# Fitting a minibinder to a Bacteroides beta-propeller

The target is a segment of a six-bladed beta-propeller protein from Bacteroides fragilis. Its site combines several largely hydrophobic strands with loops and a short helix. The binder has 79 residues, with a helix and four strands.

Target sequence: MFILFSCKSTGDKTDCEVLHVDLVERPVPTEELFSKISVIPLETNDSSFLVRPVKVIIKDNGYYIVDEGVPAVFSFDEEGHLLHKIGKKGQGPGEYREIYDAVIKEKENAVYMLSPFGSLYVYSLDGKFIKEIKLPTRSNYQLIEELDSKYFVT

Starting binder: MEEVKRKITIKELIEIVDRIIKEYKDKLKNNELIKFEPKSPSIRFAFEDIESFSFTDEDGKEYVVAYDPENHTINVFIS

This is the structural model for those sequences.
């Protein structure tokens, strides 16, 4: 039995789904749906110790995991080797207290990281701080949504 | 016999993932990504526009699911 929690904002409505999933009904045959199932171990060491992973972003060359507990974005290659820890909690330039969301803009070679205190922190994909973008004075930005190569916060 | 022409739902996906995880639980560890590659490009998912979602199994383990729209893969991260 599973509990699914998912929220999505679409148009003029926010829709959150909480499902109590019962597996006693007719199962769907895996062989009809999938040709291959692969297990990719992600590198575990002191530099990649995940605390609260909340989002996985899949790209051609690997994976990004948004972790709210560290907080940071971790990048991995296709085989699961750690590439970079992107971002740092602190009070220095480009540092933040919390991150709620992140998006990857490969064409810009950039990661956009949303802080609840009205800033987007922009890092290169290899983990170098680029700039801080101040958002309109609101303290409750929690999601980044991309539309036509622009970013919206909600 | 009608061909598969409907979208796979989140509930159906969770049932498949739960079965796979239970079959391999002695081999699966934390910090692993399980990639599911569809048998054909005609297979569709009702959640293709959802970037990521999570579910919790009966033992309290949390799983993060991400859909890759370019390759049509389902990716389940075990935390």

All structures and binding outcomes here are computed predictions, not measurements. Replacements are always in the binder, and residues on the other side are labelled as the target's.

## 1. L28V, P38I, S54P

L28 touches target V39, P38 hydrogen-bonds to target S35 through its backbone, and S54 grazes target L4 and F5. The prediction: essentially no change in binding. The pose shifts, and I38 reaches target F34 while V28 loses contact, so gains and losses may cancel. The start remains the working design.

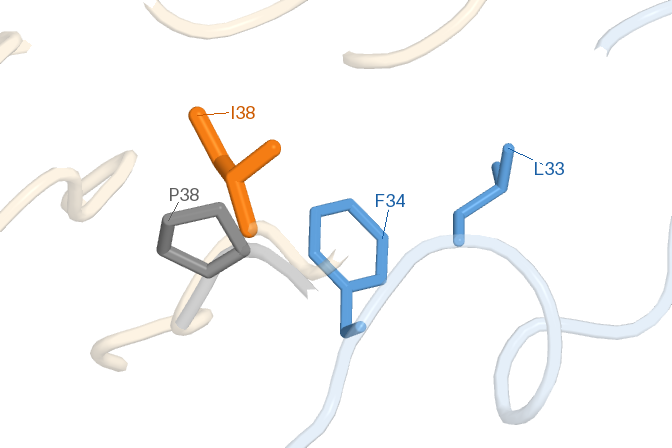
P38I near target L33 and F34, with the old binder overlaid on the new pose (old side chain gray, new orange, target blue). Only one of the repeated predictions is pictured each time, with dashes for its possible hydrogen bonds; the text counts only contacts that most of the models share.

## 2. I34P, F36I, F55M, E58Y

F36 rests against target F34 and I37, and F55 against target F2 and L4. I34 and E58 make only glancing contacts. With these replacements, the binder is predicted to bind far less avidly, and it cannot be placed reliably. Proline may distort strand 1 just as two aromatic contacts are removed.

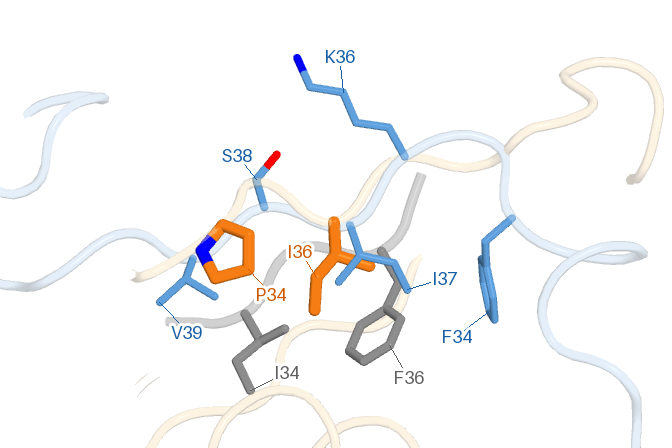
F36I and I34P overlaid on the earlier pose, near target F34 and K36–V39.

## 3. I8M, L33I, K35P

I8 touches target L33. Binder L33 pairs its backbone with target I40 and touches target Y63, while K35 pairs with target S38. This mutant is a far weaker predicted binder than the working design, with no dependable pose. I suspect K35P, since proline has no amide hydrogen for strand pairing.

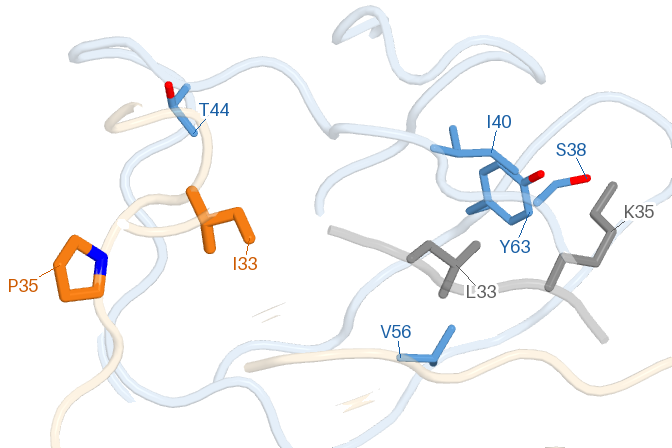
L33I and K35P overlaid on the earlier pose, near target S38, I40, T44, V56 and Y63.

## 4. P38I, A46G, V64I

P38 bonds to target S35, A46 has no stable contact, and V64 meets target K55 and V56. These replacements presumably make the modelled binder superior to the working design, and all three are carried forward. I64 now spans target P53 through V56, while I38 only brushes the target. Fuller hydrophobic coverage by I64 is plausible, though not isolated.

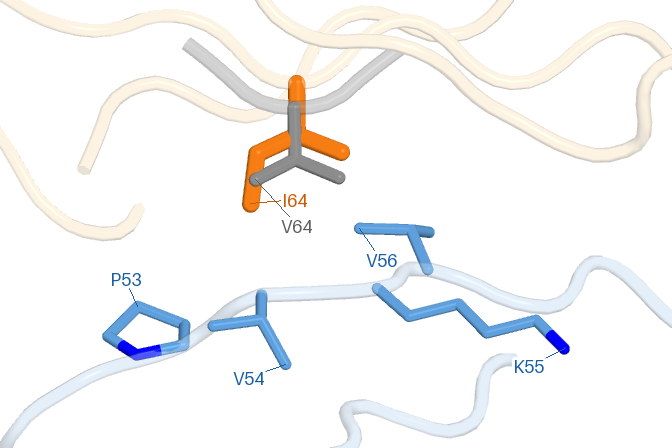
V64I beside target P53, V54, K55 and V56.

## 5. N31G, E32T, L33I

In strand 1, N31 pairs with target L42 and touches target T44, E32 meets target V39 and P41, and L33 contacts target I40 and Y63. Predicted affinity rises, and this becomes the working design. Backbone pairing survives, I33 reaches target L42, and binder N75 gains a hydrogen bond to target Y63. Beta-branched threonine and isoleucine may steady the strand. L33I evidently can be accommodated, strengthening the suspicion about K35P.

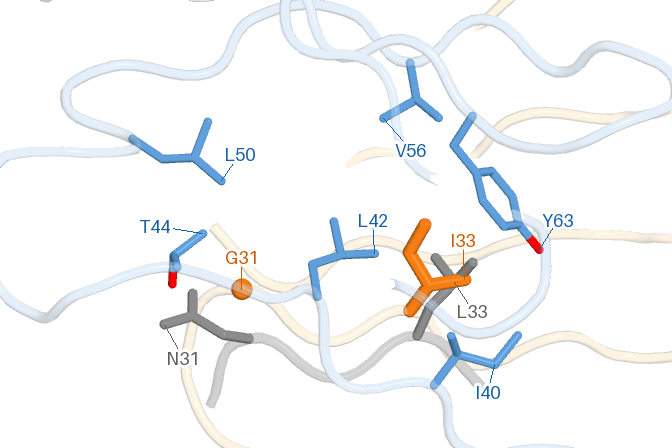
L33I and N31G near target I40, L42, T44, L50, V56 and Y63.

## 6. T32Q, I33L, I74V, N75Y

T32 touches target P41, I33 target L42 and Y63, and N75 target I58 and Y63; I74 has no partner. The prediction: a much worse binder. The pose shifts, positions 32 and 33 disengage, and V74 pairs with target K36 and S38. The original strand pairing appears disrupted, though no single cause stands out.

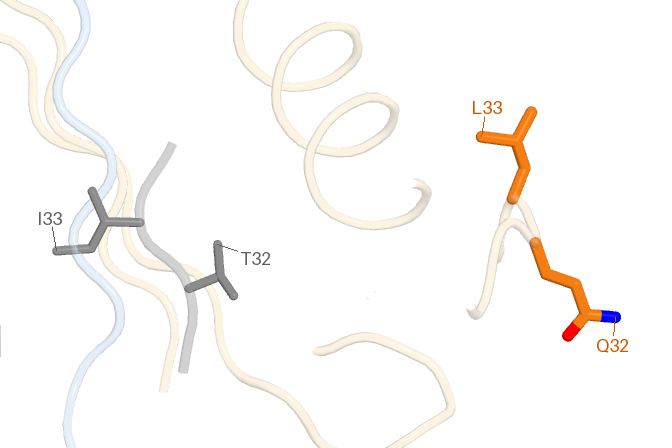
I33L and T32Q, with the old binder overlaid on the new pose and no target residue close enough to draw.

## 7. K27V, N75F, S79A

K27 makes no lasting contact, N75 hydrogen-bonds to target Y63, and S79 grazes target P53. The modelled binder may well bind just as before, so the working design stands. F75 still touches target I58 and Y63, perhaps offsetting the lost hydrogen bond with nonpolar surface.

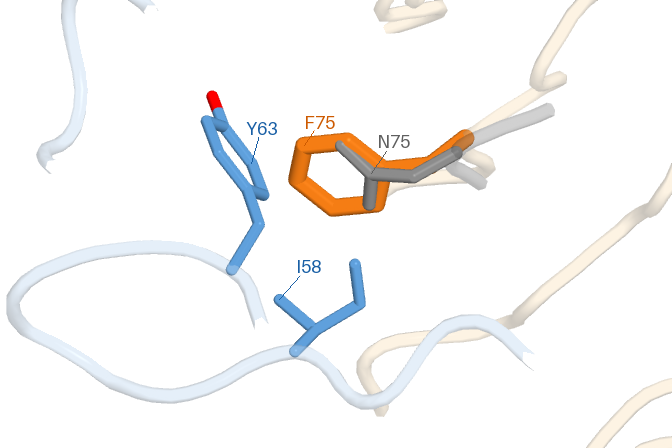
N75F beside target I58 and Y63.

## 8. D49E, E62R, F77L, S79A

D49 and E62 have no stable partners, F77 lies against target L42, L50, P53 and V56, and S79 grazes target P53. This mutant is a stronger predicted binder and becomes the working design. R62 hydrogen-bonds to the backbone of target P53, despite the like charge of target R52 nearby. L77 meets target P53, V56 and I65, and A79 settles against that proline. The new bond or a better hydrophobic fit could be responsible.

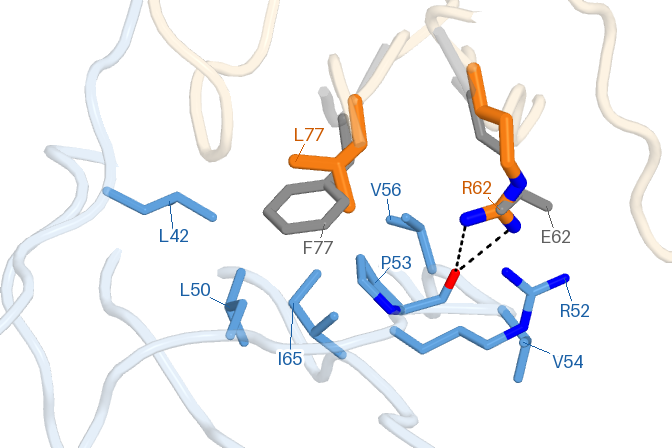
F77L and E62R near target L42, L50, R52, P53, V54, V56 and I65.

## 9. I10V, E37S, E70N, L77D

I10 touches target L4, E37 pairs with target S35 and K36, E70 sits near the like-charged target D60, and L77 covers target P53, V56 and I65. Together, these presumably leave the modelled binder far inferior to the working design. S37 preserves the backbone bonds, but D77 retains only target V56. A carboxylate in this greasy patch is probably costly.

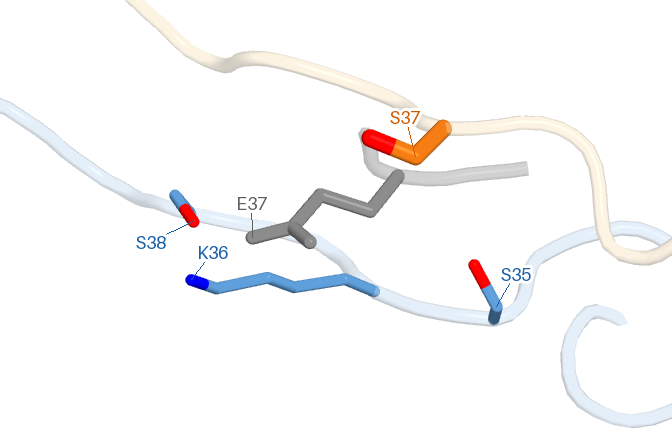
E37S beside target S35, K36 and S38.

## 10. K27V, A66V, N75F

K27 is free of the target, A66 nestles against target V56 and I58, and N75 bonds to target Y63. Predicted affinity falls. V66 keeps its neighbours, but the binder's helix loses contacts. K27V and N75F were tolerated in mutant 7, on an earlier background, so crowding by V66 is the likelier explanation.

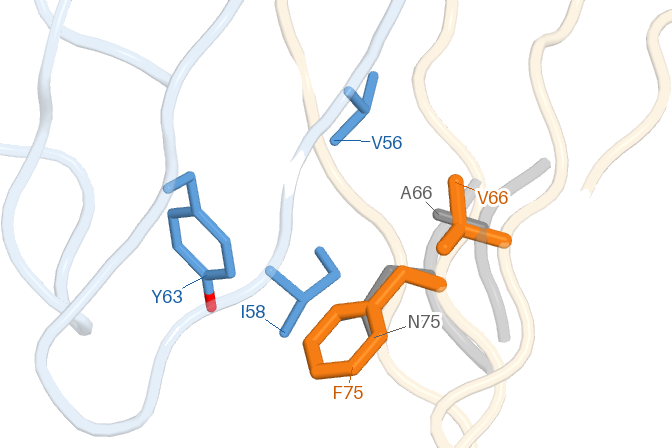
N75F and A66V near target V56, I58 and Y63.

## 11. I38V, R62K, E70D

I38 touches target F34, R62 bonds to target P53, and E70 lies near target D60. The prediction: binding about unchanged, and the working design stays. V38 and K62 preserve their contacts, as suits conservative replacements. The like-charge pairings with target R52 and D60 disappear without apparent benefit.

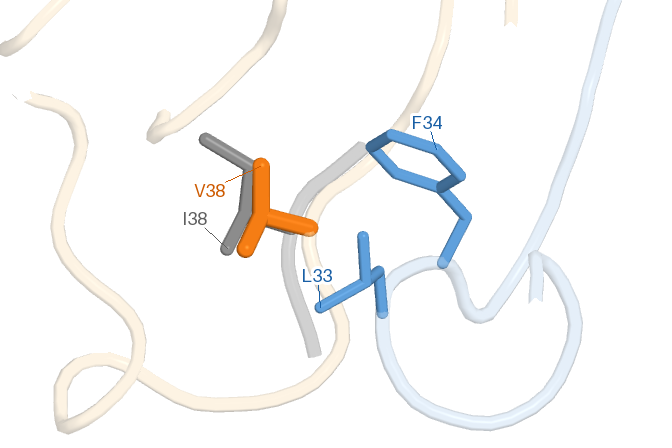
I38V beside target L33 and F34.

## 12. D18K, T32A, I33K, A66V

D18 touches target F2 and L23, T32 target P41, I33 target L42 and Y63, and A66 target V56 and I58. The modelled binder may well bind less avidly. The pose shifts, K18 disengages, and K33 loses the backbone pairing with target I40. Lysine probably suits this hydrophobic spot poorly, although A66V is again a suspect.

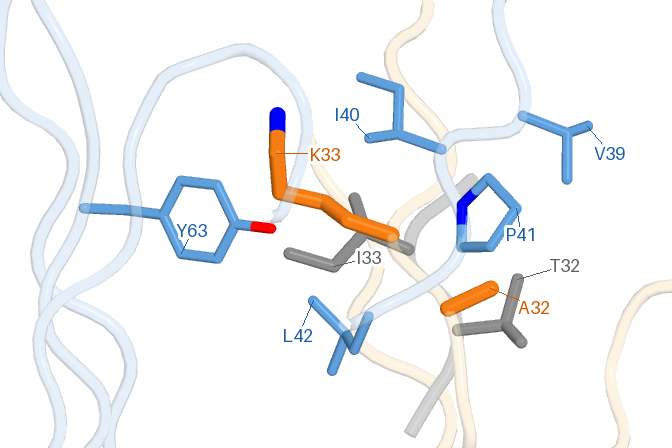
I33K and T32A near target V39–L42 and Y63.

## 13. I34R, I43P, F55I

I34 grazes target I37 and S38, I43 touches target L33, and F55 lies against target F2 and L4. This mutant is a far weaker predicted binder. It adopts a different pose in which none of the three holds a contact. Losing the F55 ring may contribute, as in mutant 2, but both mutants also alter I34.

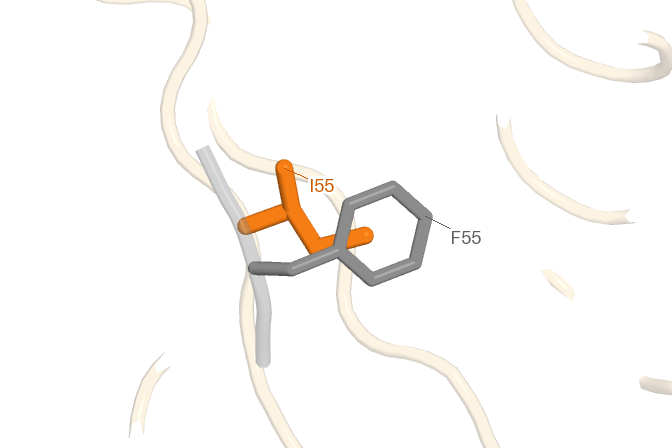
F55I, with the old binder overlaid on the new pose and no target residue close enough to draw.

## 14. T32F, T56M, L77R

T32 touches target P41, T56 pairs with target I3, and L77 covers target P53, V56 and I65. These presumably make the modelled binder greatly inferior to the working design. F32 only skims the target, M56 loses its pairing, and R77 meets just target L50 and P53. Charge at 77 again looks unwelcome, and the strand 2 loss may add to it.

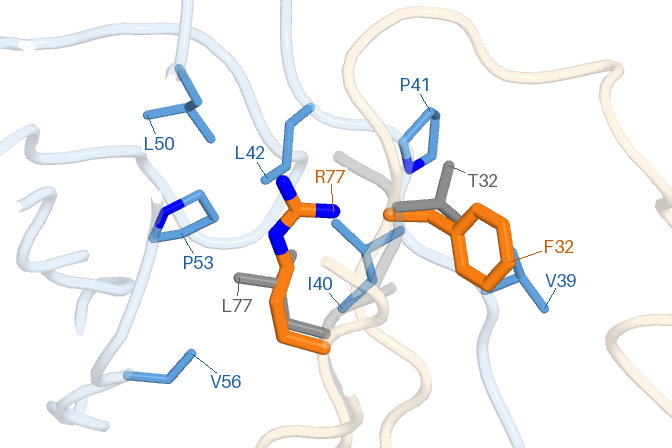
L77R and T32F near target V39–L42, L50, P53 and V56.

## 15. K11M, R19Q, F36W, A66S

K11 touches target V21, R19 bonds to the backbone of target V28, F36 meets target F34 and I37, and A66 target V56 and I58. Predicted affinity falls sharply. W36 keeps its neighbours and S66 adds a hydrogen bond to target V56, but M11 and Q19 disengage and other helix contacts go. The bulkier tryptophan may be wedging the helix away.

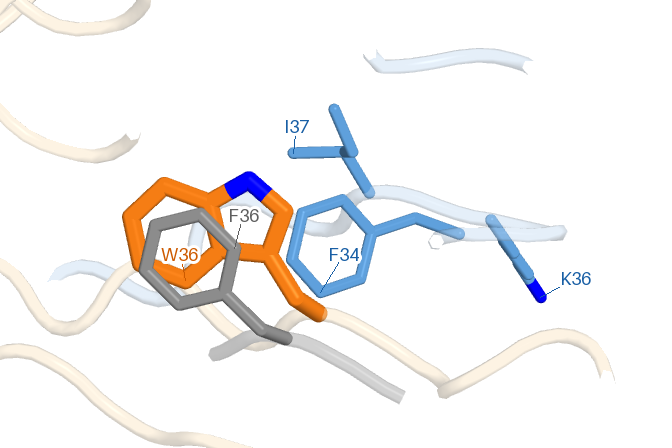
F36W beside target F34, K36 and I37.

## 16. K11W, E15F, I38W, T56K

K11, E15 and I38 touch target V21, L23 and F34 respectively, while T56 pairs with target I3. The prediction: a worse binder. The pose shifts; W38 keeps its contact, but W11 and K56 lose theirs and F15 merely brushes target P27. The large rings seem to displace the helix rather than extend its grip.

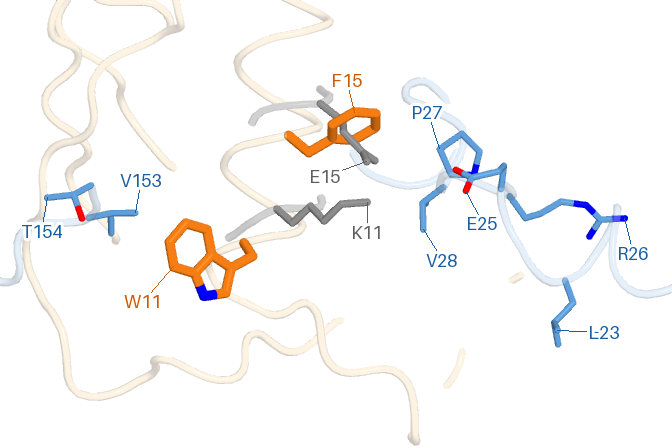
E15F and K11W near target L23, E25–V28, V153 and T154.

## What this target wants

The best design is mutant 8, which carries the replacements of mutants 4 and 5 along with its own. It is predicted to bind far better than the start, with a confidently modelled interface.

Final binder: MEEVKRKITIKELIEIVDRIIKEYKDKLKNGTIIKFEIKSPSIRFGFEEIESFSFTDEDGKRYIVAYDPENHTINVLIA

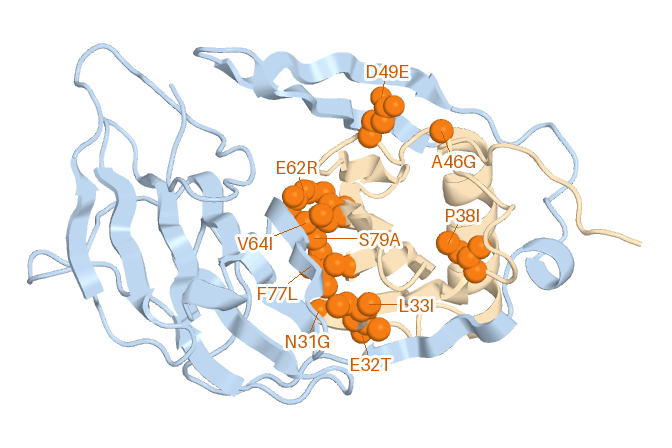
The final complex, with the target pale blue, the binder pale orange and side chains that differ from the start as orange spheres.

The predictions favor intact backbone pairing, between binder 31–39 and target L33–L42, and between binder S54 and T56 and target F5 and I3. Threonine at 32 and 56 and isoleucine at 33 suit these strands. They also favor phenylalanine at 36, against target F34 and I37, and at 55, against target F2 and L4.

Around target P53, V56 and I58, the preferred binder set is aliphatic: I64, L77 and a small A66. Arginine or lysine at 62 can reach the backbone of target P53.

The features to avoid are proline in the middle of strand 1, charge at 33 or 77, larger residues at 36 or 66, and bulky rings at 11 and 15. Every mutant combines several replacements, so these preferences remain inferences.